The target is a phage tail assembly protein, or possibly one domain of it. Its site combines a loop, neighboring helices and a patch of strand, and the binder is a nanobody.

Target sequence: MENKKQNTAAEESGNIFAVAEKQDEATANDGVFTLHLTRPLEHEGKSYSDLTFDFDSLSGSDSLAIERELQMLGHTVIVANFDSEYLIRVCVKACTEPLGIDALGKLSIRDFNRLRNTVRGFLSRKE

Starting nanobody: QVQLQESGGGLVQAGGSLRLSCAASGRIEDINRMGWYRQAPGKERELVATIGRRGFTKYADSVRGRFTIARDNAKNTVYLQMNSLNPEDTAVYYCNALRYQLETSSHPEYWGQGTQVTVSS

Computed backbone of the complex, before any changes:
Amino acid sequence: MENKKQNTAAEESGNIFAVAEKQDEATANDGVFTLHLTRPLEHEGKSYSDLTFDFDSLSGSDSLAIERELQMLGHTVIVANFDSEYLIRVCVKACTEPLGIDALGKLSIRDFNRLRNTVRGFLSRKE
Amino acid sequence: QVQLQESGGGLVQAGGSLRLSCAASGRIEDINRMGWYRQAPGKERELVATIGRRGFTKYADSVRGRFTIARDNAKNTVYLQMNSLNPEDTAVYYCNALRYQLETSSHPEYWGQGTQVTVSS
């Protein structure tokens, strides 16, 4: 009989709202960056003035996946924190909007450099 | 592909509460964000709330403080607790997921079929 266990598992999962509320906005600030664009990004009929990146949502598995992706494309990552193909893909995975590499490639070079420098700083800093 | 199954919609009195659930299946690896959008008749679909794998949330201003989004990564399920509902919350609520697609370095969205929420006076 798994009935009570299923209800117990649901109750353990039911505390999700309390945990999520405690982890709201404040805990995410350390790894979240909002880029205020110097010119709007136009993509698939939408215009973006700001982009938010949730870098804290990524783990080592994401880093390994990006390196595998790049190797399949014929690009070997040697020093990840200074590899633009790697860094921009970190940003794609962290982006809170449905924007891929083609969309982020449309950023002004100024905004692109600001983003790249920010993610490099995030990945290199102790905290 | 990702399939999203919503549940929990229905009719509720103003001031009441409702909880929506959305379970993801299929290619669920690398679902980075899940959440809810809504569309009232004659209006464009709008953000309600989204949540990332580590709990970073975004809420529409109109629901902040009344709605709470939560995510159970082990079950690939997102929940929306809706409190203090008013008639203006009446809409079809759609589950949404962002999944990184390795093959194209893209970040497409996936959508559920929607569930109706109706708040009566």

The site's loop runs from Cys95 to Gly100, its helical residues include Asp56, Asp62, Glu69, Arg89, Val92 and Lys93, and its strands supply Val32, Thr52 and Asp54. Below, target residues are labeled as such and all others are the nanobody's, numbered sequentially rather than by an antibody scheme. Every structure and binding effect described here is computed, not measured. The starting nanobody is the first lead.

For binding to the target, the combination of D30E, Y59R and E109Q is predicted to be harmful. In CDR1, Asp30 forms a salt bridge with target Lys93, whereas the longer glutamate holds no steady contact. Arg59 in CDR2 gains a salt bridge to target Asp24, and position 109 in CDR3 stays against target Pro98. The pose shifts, and Tyr100 and Ser105 lose their hydrogen bonds to target Glu69. No single change can be blamed.

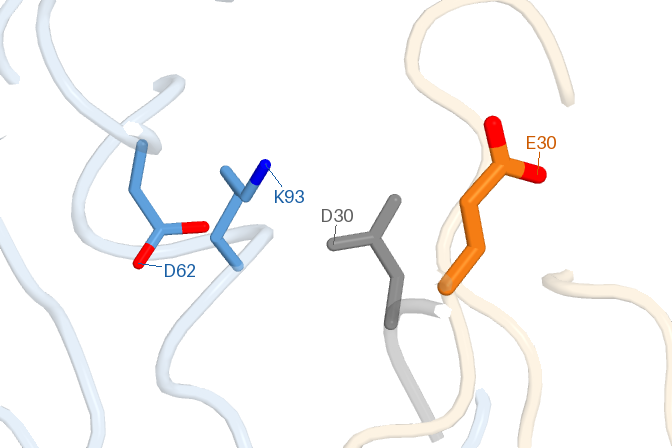
D30E beside target Asp62 and Lys93, with the old side chain in gray, the new one in orange and target residues in blue. Each close-up shows one of several predicted models, with close polar atoms joined by dashes; the text goes by what most predictions agree on, which may be fewer bonds.

Per the model, binding after N32D moves sharply downward relative to the current lead. Asn32 in CDR1 hydrogen-bonds to the backbone of target Lys93, but the aspartate variant cannot be placed with confidence. Aspartate has a similar shape and lacks the amide hydrogen-bond donor, which may matter here.

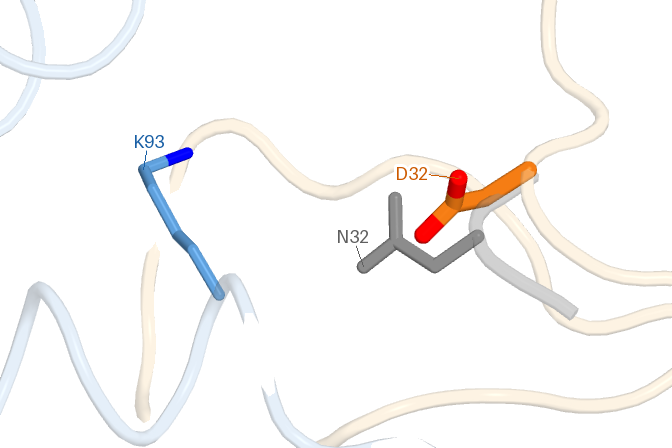
N32D with target Lys93.

The modeled complex suggests that D30Q, T104W and S105R together greatly loosen binding. Gln30 gives up the salt bridge, and Trp104 in CDR3 finds no steady partner. Ser105 hydrogen-bonds to target Glu69 and Arg89; arginine loses those bonds, keeping the backbone pairing with target Ile101 and extending it to target Asp102. The small hydroxyl probably fits better between those charges, though this variant does not isolate it.

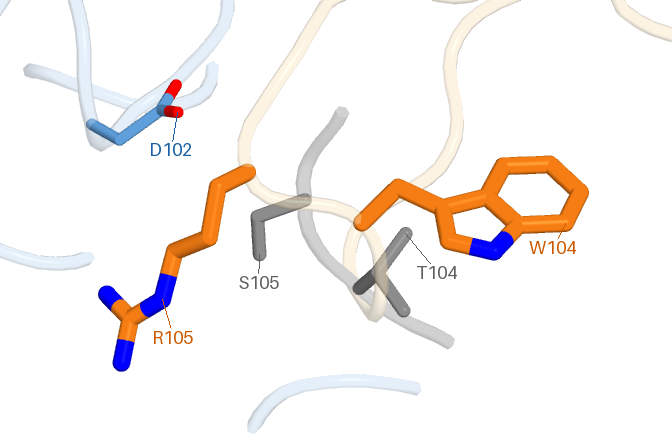
S105R and T104W with target Asp102, the old binder laid onto the new pose.

If N32M goes ahead, the current lead is expected to remain by far the better binder. Methionine cannot make the asparagine's hydrogen bond to the backbone of target Lys93, and the model settles on no reliable pose, leaving no new contacts to interpret.

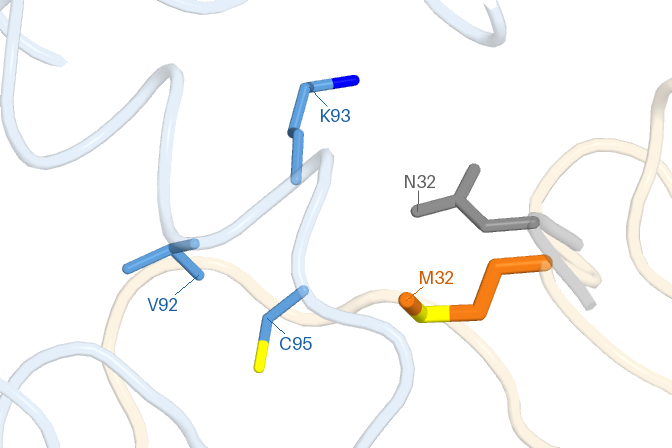
N32M with target Val92, Lys93 and Cys95.

E109Q, compared with the current lead, is predicted to reduce affinity greatly. Glutamine removes a negative charge but rests on target Pro98 just as glutamate does, so the local contact does not explain the result. The pose shifts, and Leu98 in CDR3 comes away from target Thr96 and Glu97.

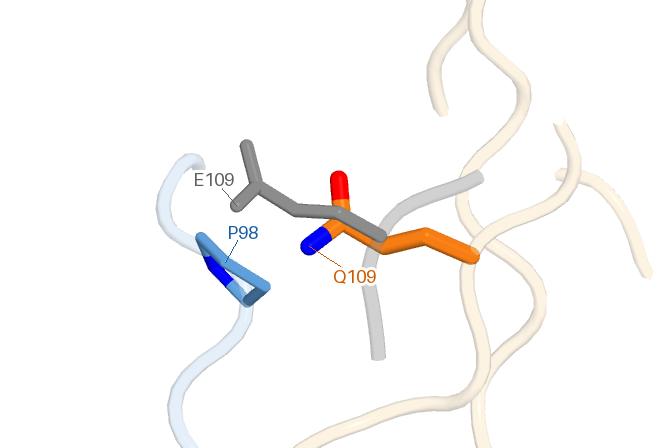
E109Q with target Pro98.

For binding, D30K is computed to be very harmful. Asp30 lies close to the like charge of target Asp62, which a lysine might complement, but Lys30 makes no steady contact. The salt bridge to target Lys93 is gone, and Leu98 leaves target Thr96. Pairing with the target's lysine appears to matter more than relieving the nearby repulsion.

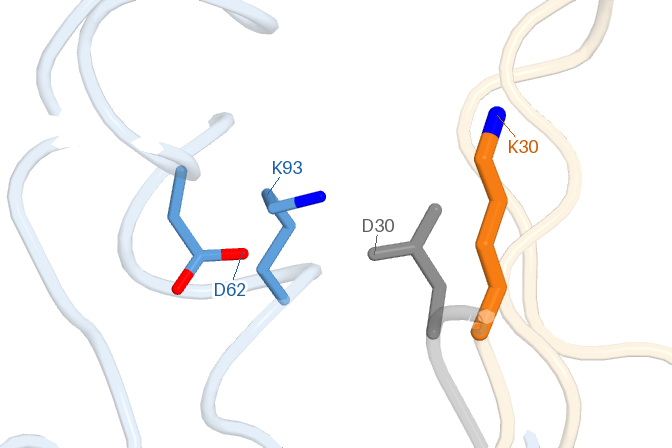
D30K with target Asp62 and Lys93.

With T57R, L98W and S105W, modeled binding falls steeply. Arg57 in CDR2 gains a salt bridge to target Asp24, and Trp98 covers the same stretch of target loop as leucine. Trp105, however, only grazes the target, losing the serine's hydrogen bonds and backbone pairing. In the shifted pose, Arg33 and Arg54 lose their salt bridges to target Asp54 and Asp56, respectively. Bulk at position 105 is a plausible contributor.

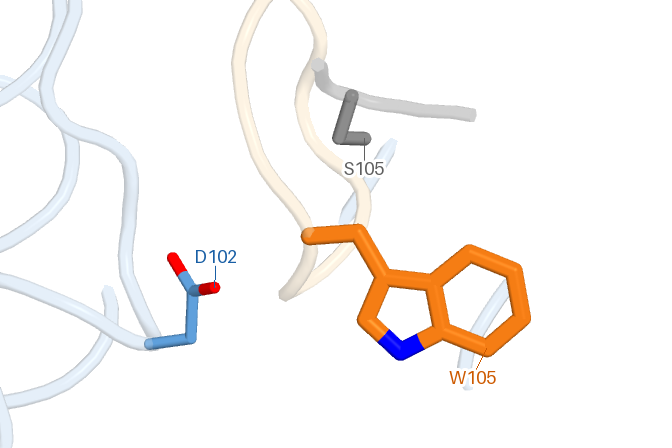
S105W with target Asp102, the old binder laid onto the new pose.

The model suggests that L98V greatly weakens binding. Leu98 lies against target Thr96, Glu97 and Pro98, while the valine variant has no dependable pose. Valine is shorter and branches closer to the backbone, so it may fail to reach this loop.

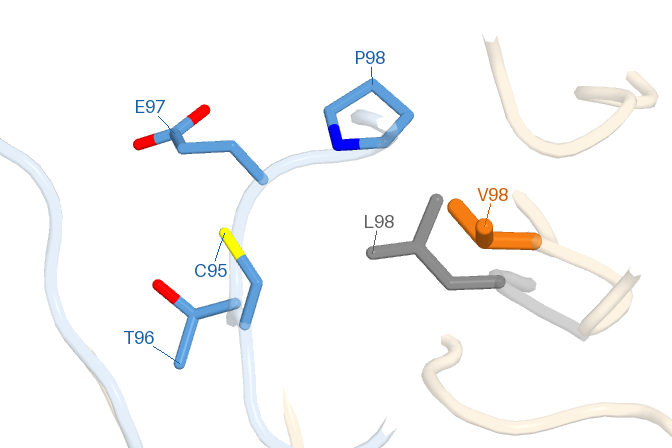
L98V with target Cys95, Thr96, Glu97 and Pro98.

If D30N, N32L and T57A go ahead together, the current lead is predicted to bind far better than the variant. The changes remove the charge that pairs with target Lys93, the amide that bonds to its backbone, and a threonine that only brushes target Glu25. No confident complex emerges, and their effects cannot be separated.

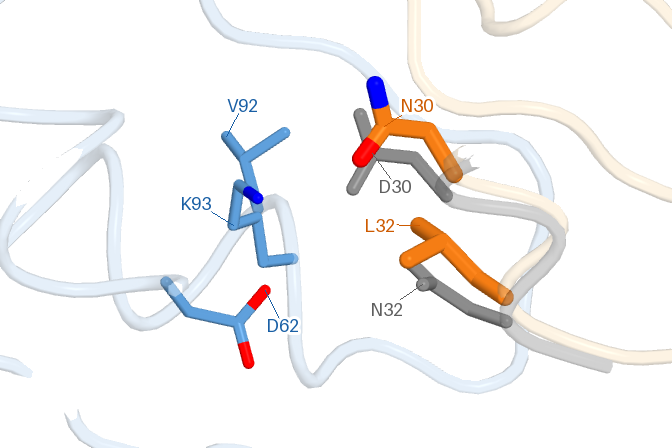
N32L and D30N with target Asp62, Val92 and Lys93.

N32Y, F56L and S106T are together predicted to lower affinity sharply, and the pose is again unresolved. Phe56 in CDR2 spans target Val32, Thr52, Asp54 and Thr96, a surface that leucine may cover less well. Tyrosine also puts a large ring in place of Asn32, while Ser106 in CDR3 has little contact to lose. The cause remains open.

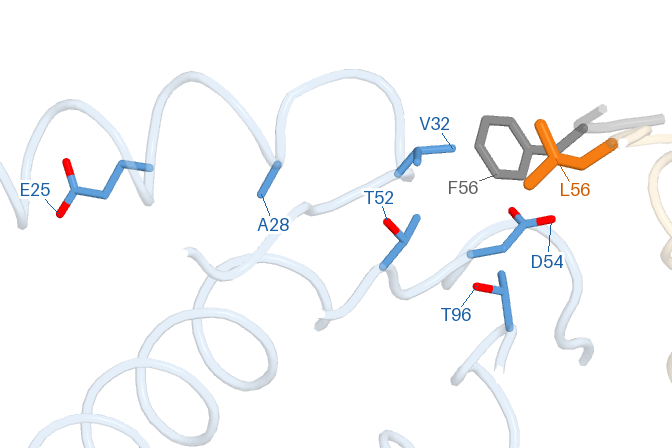
F56L with target Glu25, Ala28, Val32, Thr52, Asp54 and Thr96.

For binding, the combination of N32M, T57A and L102P is predicted to be beneficial, and this variant becomes the current lead. Met32 trades the backbone hydrogen bond for packing against target Lys93, whose long carbon chain can suit a flexible nonpolar neighbor. Ala57 has no steady contact, and Pro102 in CDR3 lies against target Glu69 as leucine does. The pose shifts, costing Arg54 its salt bridge to target Asp56 and Lys58 its hydrogen bond to target Thr96. Since N32M alone fares badly, the gain seems to depend on context, perhaps through proline restricting the shape of CDR3.

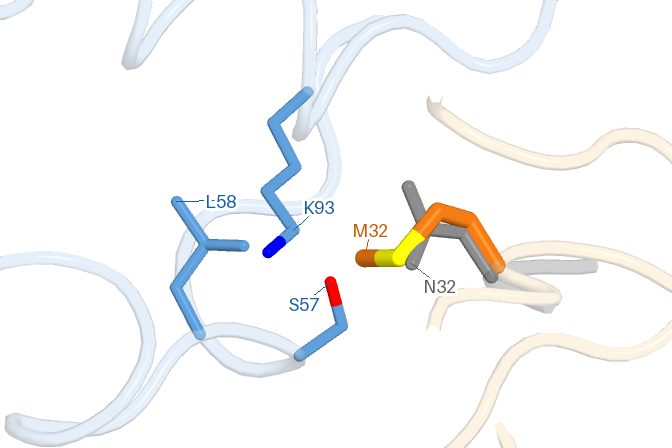
N32M with target Ser57, Leu58 and Lys93.

Per the model, binding after D30R, G52K and S106N drops far below the current lead. Arg30 reverses the charge facing target Lys93, and Lys52 adds a long side chain in CDR2 where glycine just grazes target Asp54. Asn106 replaces a marginal contact with target Gly100. With no trustworthy pose, repulsion and crowding are only possible explanations.

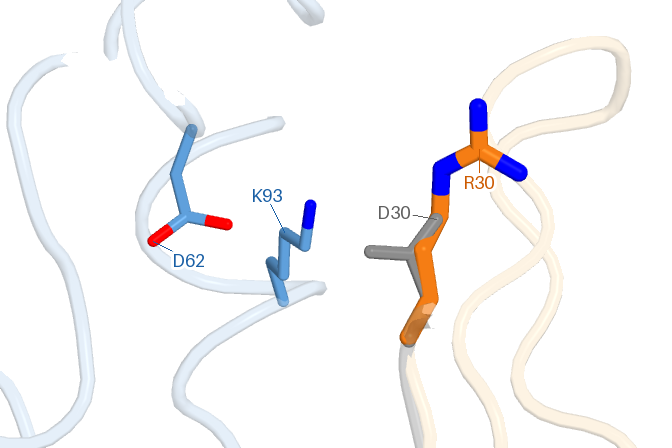
D30R with target Asp62 and Lys93, the variant laid onto the earlier design's pose.

The modeled complex suggests that E109Q, made on the current lead, tightens binding, and the change is carried forward. Position 109 still rests on target Pro98, but the pose shifts. Lys58 gains a hydrogen bond to target Thr96 and a salt bridge to target Glu97, and His107 moves its packing from target Lys93 to Val92. The same change is unfavorable in the starting nanobody, so its value probably lies in how the surrounding loops settle.

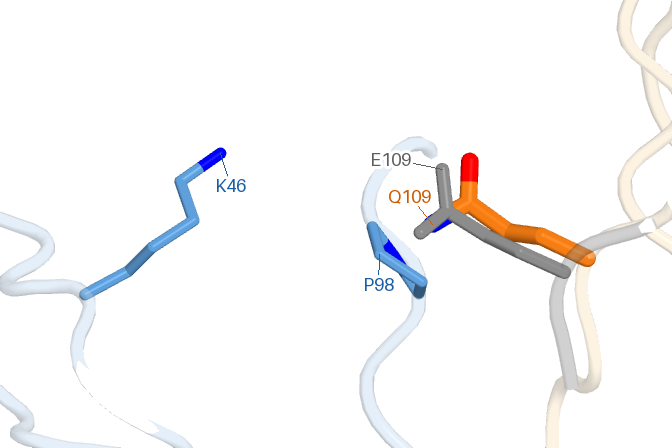
E109Q with target Lys46 and Pro98.

If G52H goes ahead, the current lead is expected to stay well ahead as a binder. Histidine adds packing on target Thr96, but the pose shifts: Arg33 loses its packing there while gaining a backbone hydrogen bond, Lys58 loses its hydrogen bond to the same threonine, and Phe56 leaves target Thr52. Glycine likely leaves room that these neighbors need.

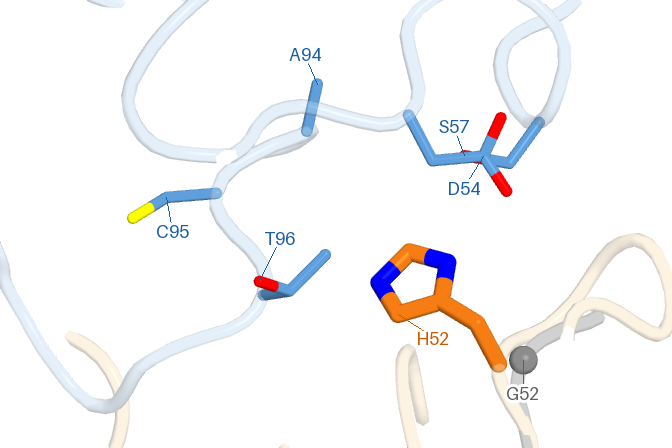
G52H with target Asp54, Ser57, Ala94, Cys95 and Thr96, the old binder laid onto the new pose.

Y100D, compared with the current lead, is predicted to reduce affinity greatly. Tyr100 hydrogen-bonds to target Glu69 and lays its ring on target Val92 and Lys93. Aspartate exchanges all of this for a salt bridge to that lysine, and in the shifted pose both Asp30 and Met32 lose hold of it. The new charge pair apparently cannot replace the ring and hydroxyl.

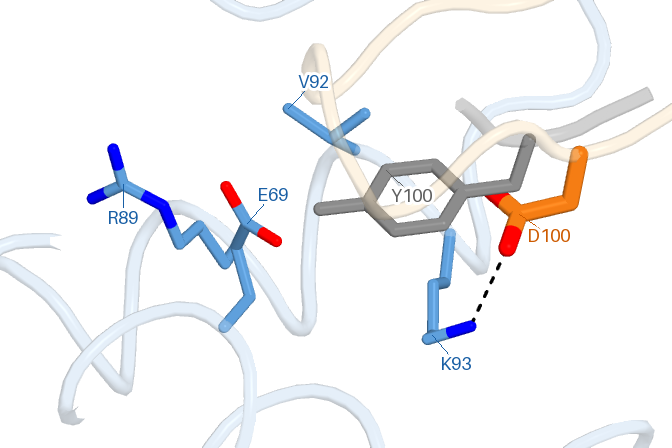
Y100D with target Glu69, Arg89, Val92 and Lys93.

For binding, the combination of M32N, P102L and Q109E is computed to be very harmful. Asn32 regains its backbone hydrogen bond, Leu102 packs against target Ala65 and Glu69, and Glu109 stays on target Pro98. Yet the pose shifts, Asp30 loses its salt bridge, and His107 comes off target Val92. This variant is the starting nanobody with only T57A, so that change alone does not account for the lead's advantage.

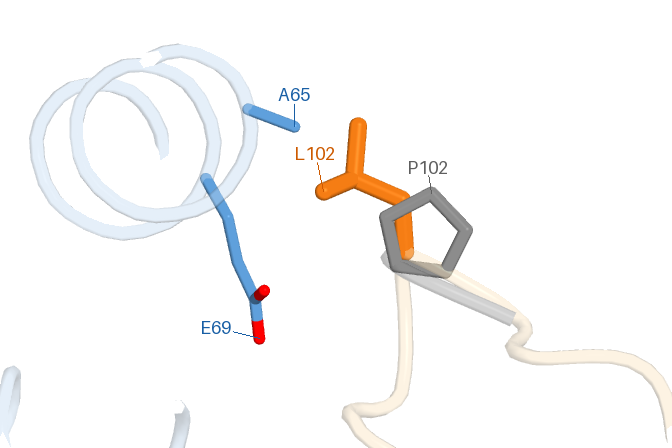
P102L with target Ala65 and Glu69.

The best design overall carries N32M, T57A, L102P and E109Q. It is predicted to bind better than the start, and its interface is modeled with confidence.

Final nanobody: QVQLQESGGGLVQAGGSLRLSCAASGRIEDIMRMGWYRQAPGKERELVATIGRRGFAKYADSVRGRFTIARDNAKNTVYLQMNSLNPEDTAVYYCNALRYQPETSSHPQYWGQGTQVTVSS

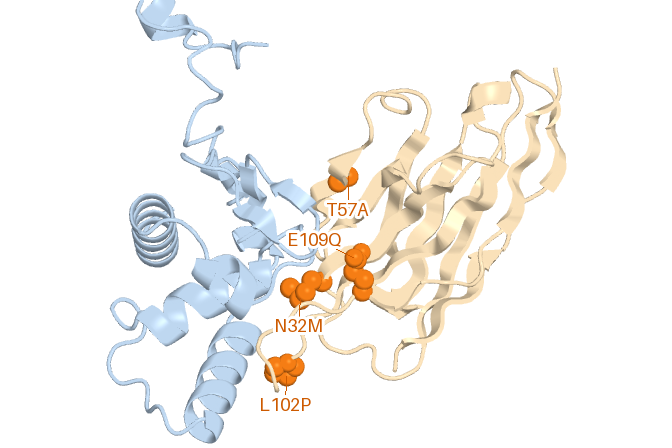
The whole final complex, with the target in pale blue, the binder in pale orange and side chains that differ from the start as orange spheres.

Against this target, the predictions favor a short acidic side chain at position 30 to pair with target Lys93, and tyrosine at 100 to cover target Val92 and Lys93 while bonding to target Glu69. They favor leucine over valine at 98, against the target loop, and glycine at 52. The best model also relies on Arg53, Arg54 and Lys58 meeting target Asp62, Asp56 and Glu97, respectively, and on His107 lying against target Val92 and the loop, although none of these is varied. It keeps an aromatic Phe56 on the strand patch and a small, hydrogen-bonding Ser105, both tested only in combination.

Met32 and Gln109 are favored alongside Ala57 and Pro102, but neither is favored alone in the starting nanobody. The predictions argue against a positive charge at 30, aspartate at 32 or 100, and bulk at 52 and probably 105. They also argue against gaining a new contact at the expense of the established ones around target Lys93 and Thr96.